Student: The target is the Campylobacter HicB-family antitoxin: MTPQAKNKEYYLNLNYSMIINKEDDEFVAYYKEYPKITGCGDNEIEAIEDLKEAFSCLLDVLIAEGEEIKEPAPVEKKVRVNVILPEKLLKSISELTNNRSVFLSKAAKYAIENKIAL

The starting nanobody is: EVQLVESGGGLVKPGGSLRLSCAASGRTFIGGPMAWFRQAPGKEREFVSAISFAGRTNYADSVKGRFTISRDNAKNSLYLQMNSLRAEDTAVYYCAAQEGSRRKYSVDSFDYWGQGTLVTVSS

This is the structural model for those sequences.
Amino acid sequence: MTPQAKNKEYYLNLNYSMIINKEDDEFVAYYKEYPKITGCGDNEIEAIEDLKEAFSCLLDVLIAEGEEIKEPAPVEKKVRVNVILPEKLLKSISELTNNRSVFLSKAAKYAIENKIAL
Amino acid sequence: EVQLVESGGGLVKPGGSLRLSCAASGRTFIGGPMAWFRQAPGKEREFVSAISFAGRTNYADSVKGRFTISRDNAKNSLYLQMNSLRAEDTAVYYCAAQEGSRRKYSVDSFDYWGQGTLVTVSS
């Protein structure tokens, strides 16, 4: 893929993580990467729409000033694989978690990041 | 830390116009709503108008149709165009900003305040 200028449309189509909270009698929404840019409303839909408009305006400012624009972490593709593990290890994992795939993914990531030779 | 400074106040005849400005310093921009409040002598500070970062506006009934709020997000600036001014509009006008967006526009919901600019409407 050739390098392309990252324009406003590029950022508007990224998968930013949205957080929505009910605070007092209103709903407040923001993207995790930009917690100071918020939308609000009487319901979740209004808050989300307000946030999207606010984020669009933020992008206009950041692009015009040549500022770095934070991107969300890429969505990682999940692939089903079959593995063989000792029965006792599987029991121990099951006692710690209801989601073996998540546990194993975190453990493998930790081992990779810490360069553990196995 | 955000510091807000108002300007553009003065003496004007009834029916006249004024444009208030508010400049923010210290931070690159304010991502929450900005607002104008006013306080007449002997009265409590009251809401005039607010504008969200996205440009959504809200007006007190007493100024609707006569006042226009606007903002420039890149300059961290807030404006109030006041037309058809009346004696009742005489007050110190304050610029205010919320750190995070809130639906409520009470005095208690704003985190940053300017020192105020005096508007006098008199014959």

Tutor: Every binding outcome here is computed from a predicted structure, so neither structures nor outcomes are measured.

Student: Numbering sequentially along each chain, the first design swaps S101Q in the binder's CDR3. The serine rests against target T38 and hydrogen-bonds to it through the backbone. What happens?

Tutor: Predicted binding is about the same, so the starting nanobody remains the parent sequence. Q101 still lies against T38 but loses the hydrogen bond, apparently at little net cost.

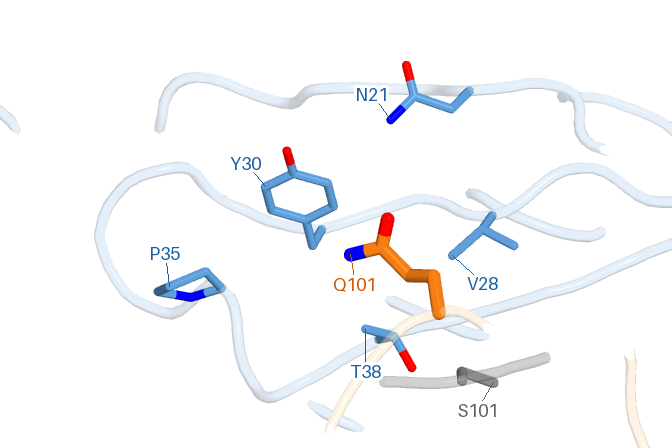
S101Q near target P35 and T38, with the old binder overlaid on the new pose, the old side chain gray, the new one orange and target residues blue. In every panel, a dashed line is a polar contact in that particular model; the description keeps to bonds found in a majority of the models.

Student: What about R103Y in CDR3? The arginine leans on target E26 and makes a backbone hydrogen bond to it.

Tutor: Modelled binding hardly moves, and the parent sequence stays. Y103 keeps both contacts and adds a hydrogen bond to target D42, which suggests the grip on E26 doesn't require arginine.

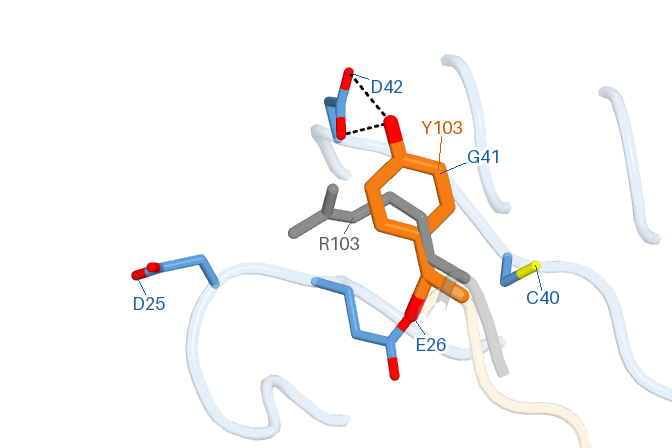
R103Y beside target E26 and D42.

Student: And R103K, starting from those same E26 contacts?

Tutor: That is predicted to boost binding, and this design becomes the parent sequence. K103 keeps the backbone bond, settles against target C40, G41 and D42, and forms a salt bridge with D42. That charge pair probably explains the gain, even though binder E99 loses its bridge to target K36.

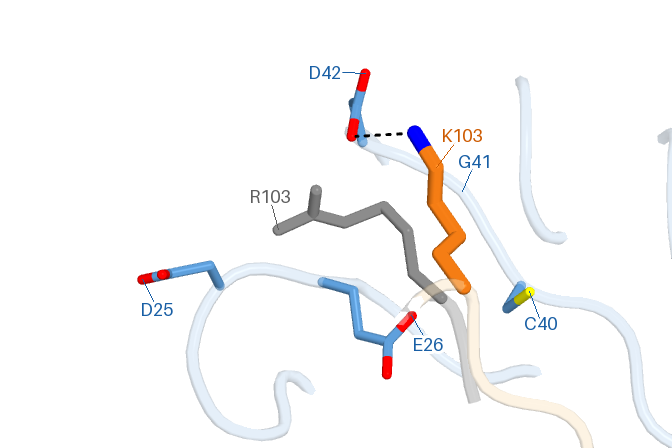
R103K among target E26, C40, G41 and D42.

Student: In CDR2, binder A54 sits against E53 on a target helix. How does A54R fare?

Tutor: It is predicted to diminish binding, so alanine stays. R54 forms salt bridges with target D50 and E53, but binder R56 loses its own bridges to both. The newcomer seems merely to displace its neighbour.

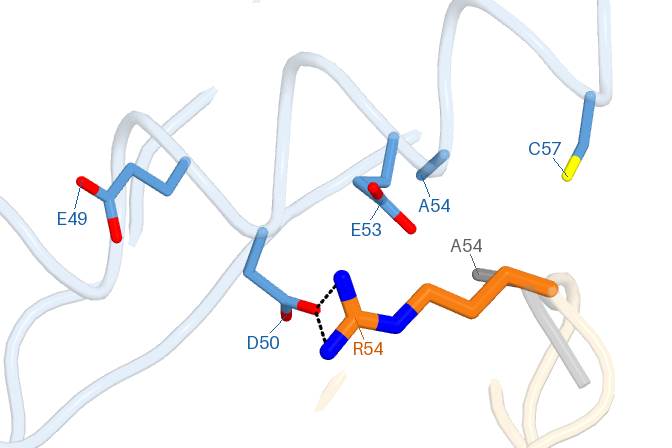
Binder swap A54R facing target D50 and E53.

Student: What if that alanine beside E53 is swapped A54K instead?

Tutor: Predicted binding is again diminished, and the swap is dropped. K54 likewise takes D50 and E53 away from R56. This acidic patch appears to be adequately served by one positive side chain.

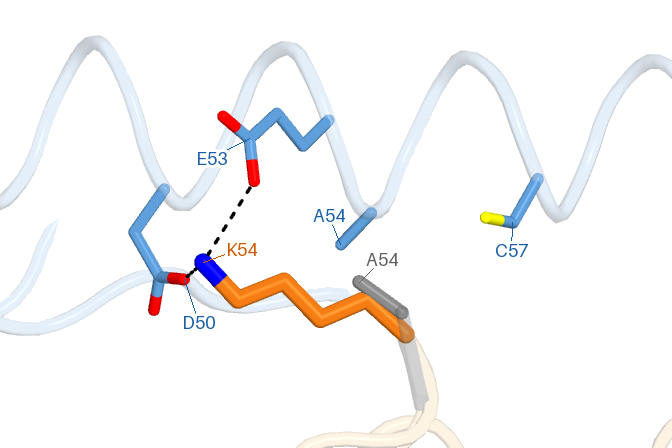
Binder swap A54K near target D50, E53 and C57.

Student: Then there is R56K, replacing the CDR2 arginine that bridges to target D50 and E53.

Tutor: The prediction is essentially unchanged, and the parent sequence keeps arginine. K56 makes both salt bridges, so the charge probably matters more than which residue supplies it.

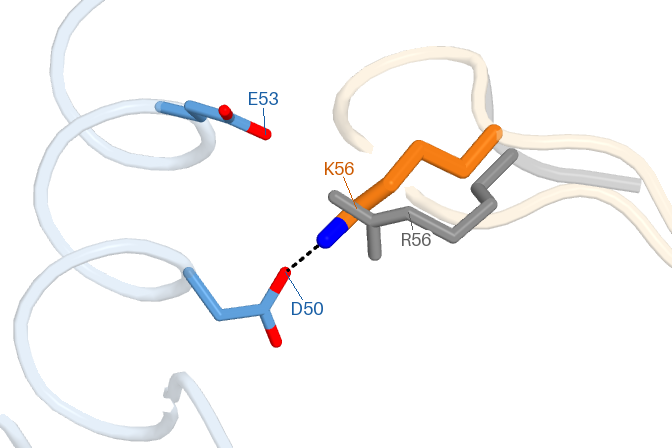
R56K opposite target D50 and E53.

Student: The next design combines A54F with E99Q and R102N in CDR3. Binder A54 contacts target E53, E99 only grazes target K36, and R102 forms salt bridges with target E23, D24 and E26.

Tutor: Together they are predicted to diminish binding sharply, and none is kept. The complex is too uncertain for new contacts to be read. Losing the arginine's charge pairs or crowding the helix with phenylalanine could be responsible, but this design cannot separate the swaps.

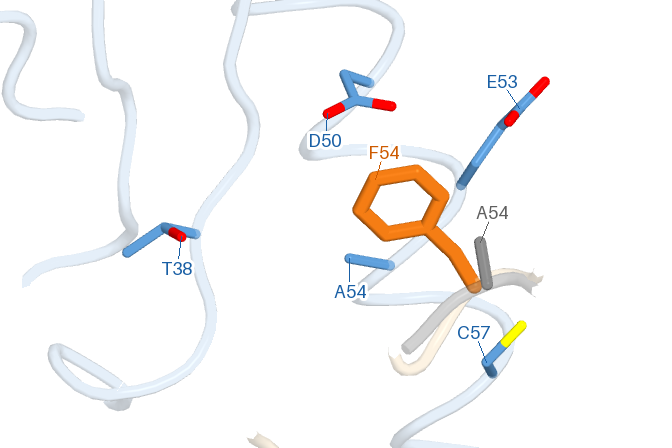
Binder swap A54F near target D50, E53 and C57.

Student: In CDR1, G31 only brushes target K36 and I37. What does G31L do?

Tutor: It leaves predicted binding about level, so it isn't adopted. L31 fits against K36 and I37, while binder F29 loses contact with target L58. The gain and loss may cancel.

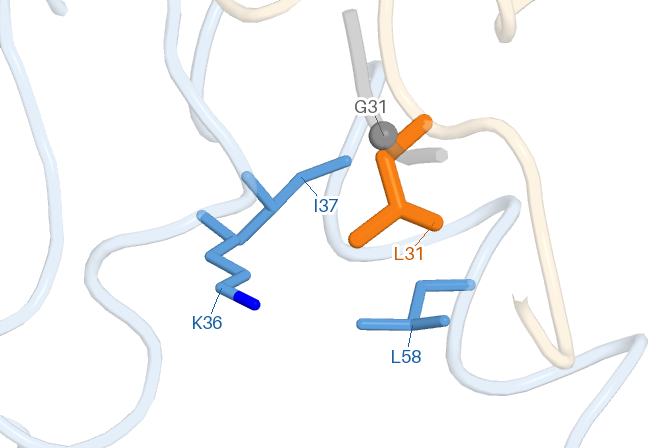
G31L with target K36, I37 and L58.

Student: And G31D, at that same glycine near K36 and I37?

Tutor: Aspartate is predicted to diminish binding, and glycine stays. No reliable arrangement emerges, so contacts can't explain it. Possibly a charge beside the hydrophobic I37 costs more than the nearby lysine repays.

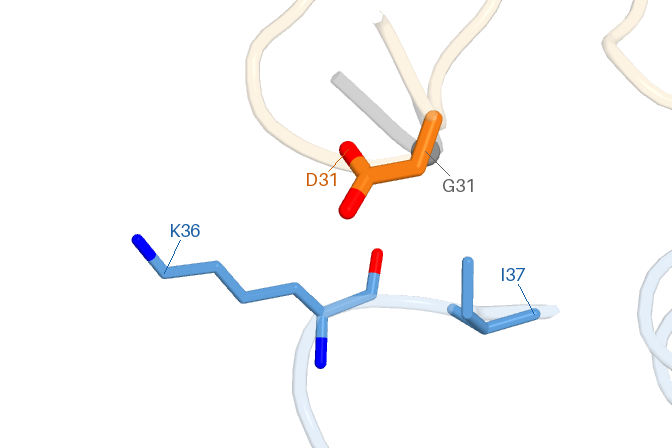
G31D next to target K36 and I37.

Student: F29, also in CDR1, lies against target I37, L58 and V61. What comes of F29G?

Tutor: Binding is expected to diminish, so the parent sequence retains phenylalanine. G29 manages only a glancing contact with target K36. Removing the ring probably leaves that hydrophobic patch uncovered.

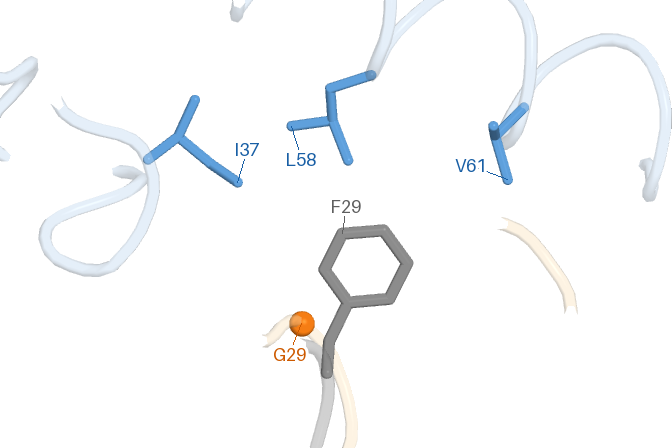
F29G beside target I37, L58 and V61.

Student: How about Y105L? This CDR3 tyrosine has no consistent contact with the target.

Tutor: The swap is predicted to boost binding and joins R103K in the parent sequence. L105 has no consistent contact either, so the contacts don't explain the gain. An effect on loop shape is one possibility.

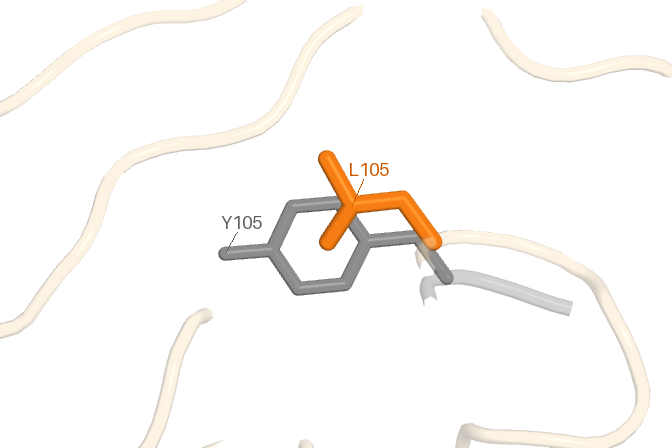
Y105L, with no target residue close enough to be drawn.

Student: What does S101Q do in this parent sequence? The serine now hydrogen-bonds with target T38 through backbone and side chain, and nestles against T38, G39 and C40.

Tutor: Here it is predicted to diminish binding and is set aside. Q101 gains a hydrogen bond to target D50, but gives up part of the bonding to T38 and the contact with G39 and C40. Serine is more engaged than in the starting nanobody, so there may be more to lose.

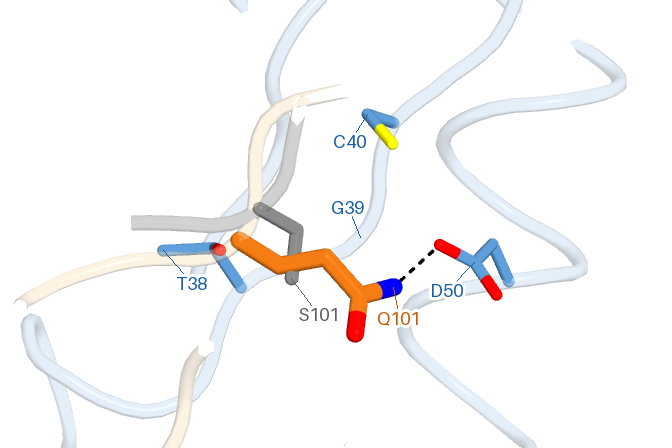
S101Q among target T38, G39, C40 and D50.

Student: Next is K104R, where the CDR3 lysine scarcely reaches target E26.

Tutor: No real change in binding is predicted, and lysine stays. R104 is just as marginal a partner for E26, so this position probably adds little directly.

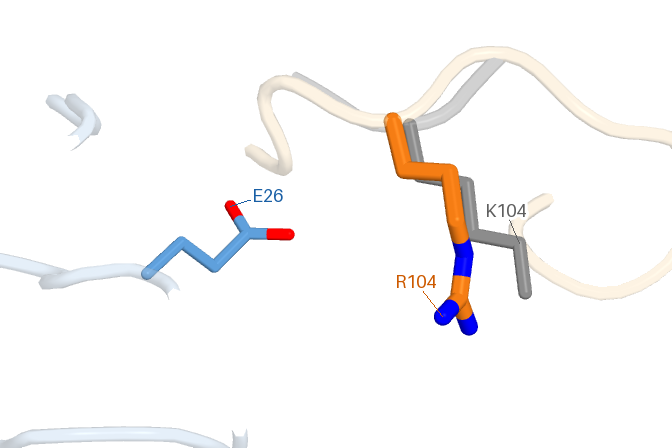
K104R near target E26.

Student: Suppose G31L, G100I and S101Q come together. G31 skims target K36, I37 and T38, G100 in CDR3 grazes T38, and S101 has its hydrogen bonds to T38 and contacts with G39 and C40.

Tutor: The combination is predicted to boost binding, and all three enter the parent sequence. L31 rests on K36 and I37, and I100 on K36. Q101 touches C40 and hydrogen-bonds to target D50 and the T38 backbone. Binder F29 trades target L58 for E65 and E67, while binder F53 and R102 lose some packing.

In earlier parent sequences, G31L alone is neutral and S101Q neutral or harmful, and G100I is never seen alone. The swaps may cooperate, but none can take the credit individually.

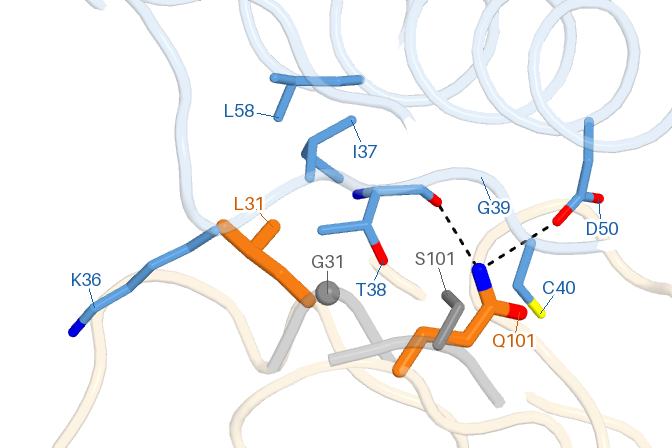
S101Q and G31L with target K36, I37, T38, C40 and D50.

Student: What about K103Y? The lysine holds target E26 by packing and a backbone bond, and bridges to target D42.

Tutor: Tyrosine is predicted to diminish binding, so lysine remains. Y103 keeps the E26 contacts but lacks the salt bridge. Binder I100 also loses target K36, and binder R102 its bridge to target D24. Since tyrosine matches arginine here and lysine beats both, the D42 salt bridge is the likely difference.

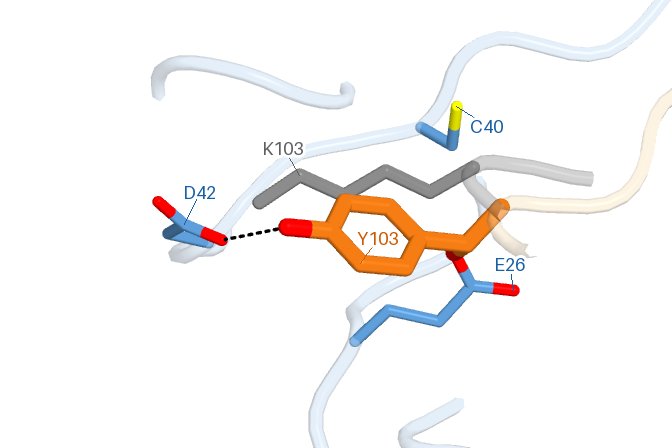
K103Y beside target E26, C40 and D42.

Student: And R102Y, where the arginine forms a salt bridge with target D24?

Tutor: That is predicted to diminish binding greatly, and arginine stays. Y102 makes only faint contact with target E23, E26 and C40. A close approach of like charges, binder R27 and target K36, disappears without rescuing the design. A neutral ring apparently can't replace a positive charge at this acidic patch, which also fits the design containing R102N.

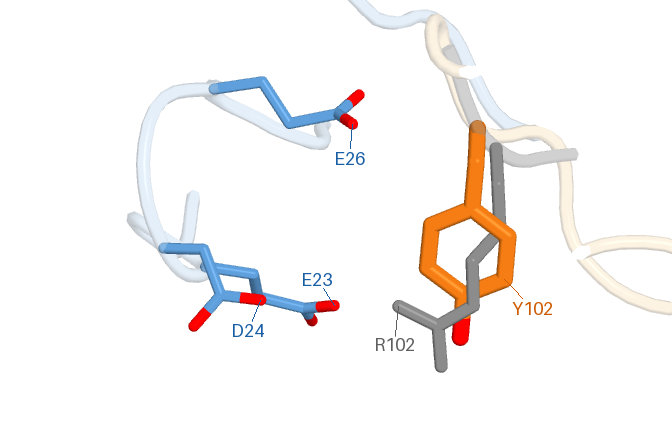
R102Y facing target E23, D24 and E26.

Student: Which design comes out best overall?

Tutor: The one carrying G31L, G100I, S101Q, R103K and Y105L. Its predicted binding is far better than the starting nanobody's, though the modelled interface is only moderately confident. Its sequence is: EVQLVESGGGLVKPGGSLRLSCAASGRTFILGPMAWFRQAPGKEREFVSAISFAGRTNYADSVKGRFTISRDNAKNSLYLQMNSLRAEDTAVYYCAAQEIQRKKLSVDSFDYWGQGTLVTVSS

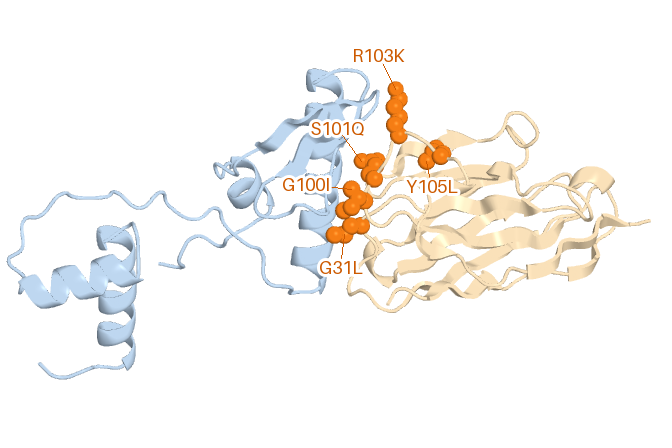
The whole final complex, with the target pale blue, the binder pale orange and side chains that differ from the start as orange spheres.

Student: So what does this target want from a binder?

Tutor: The predictions favor well-placed positive charges facing its acidic patches: arginine at binder 102 for target D24, lysine at 103 for D42 with a backbone bond to E26, and either residue at 56 for D50.

They also favor hydrophobic cover. Binder F29 supplies a large ring near target V61 and L62, and binder F53 lies on target I37, C57 and L58, although no swap tests it. Binder L31, I100 and Q101 are favored as a set along the target stretch from K36 to C40, and leucine is preferred to tyrosine at binder 105 for reasons that remain unclear.

On the binder, the predictions argue against neutralizing 102, replacing the lysine at 103 with tyrosine, adding a competing positive charge at 54, placing aspartate at 31, stripping the ring from 29, or introducing glutamine at 101 on its own.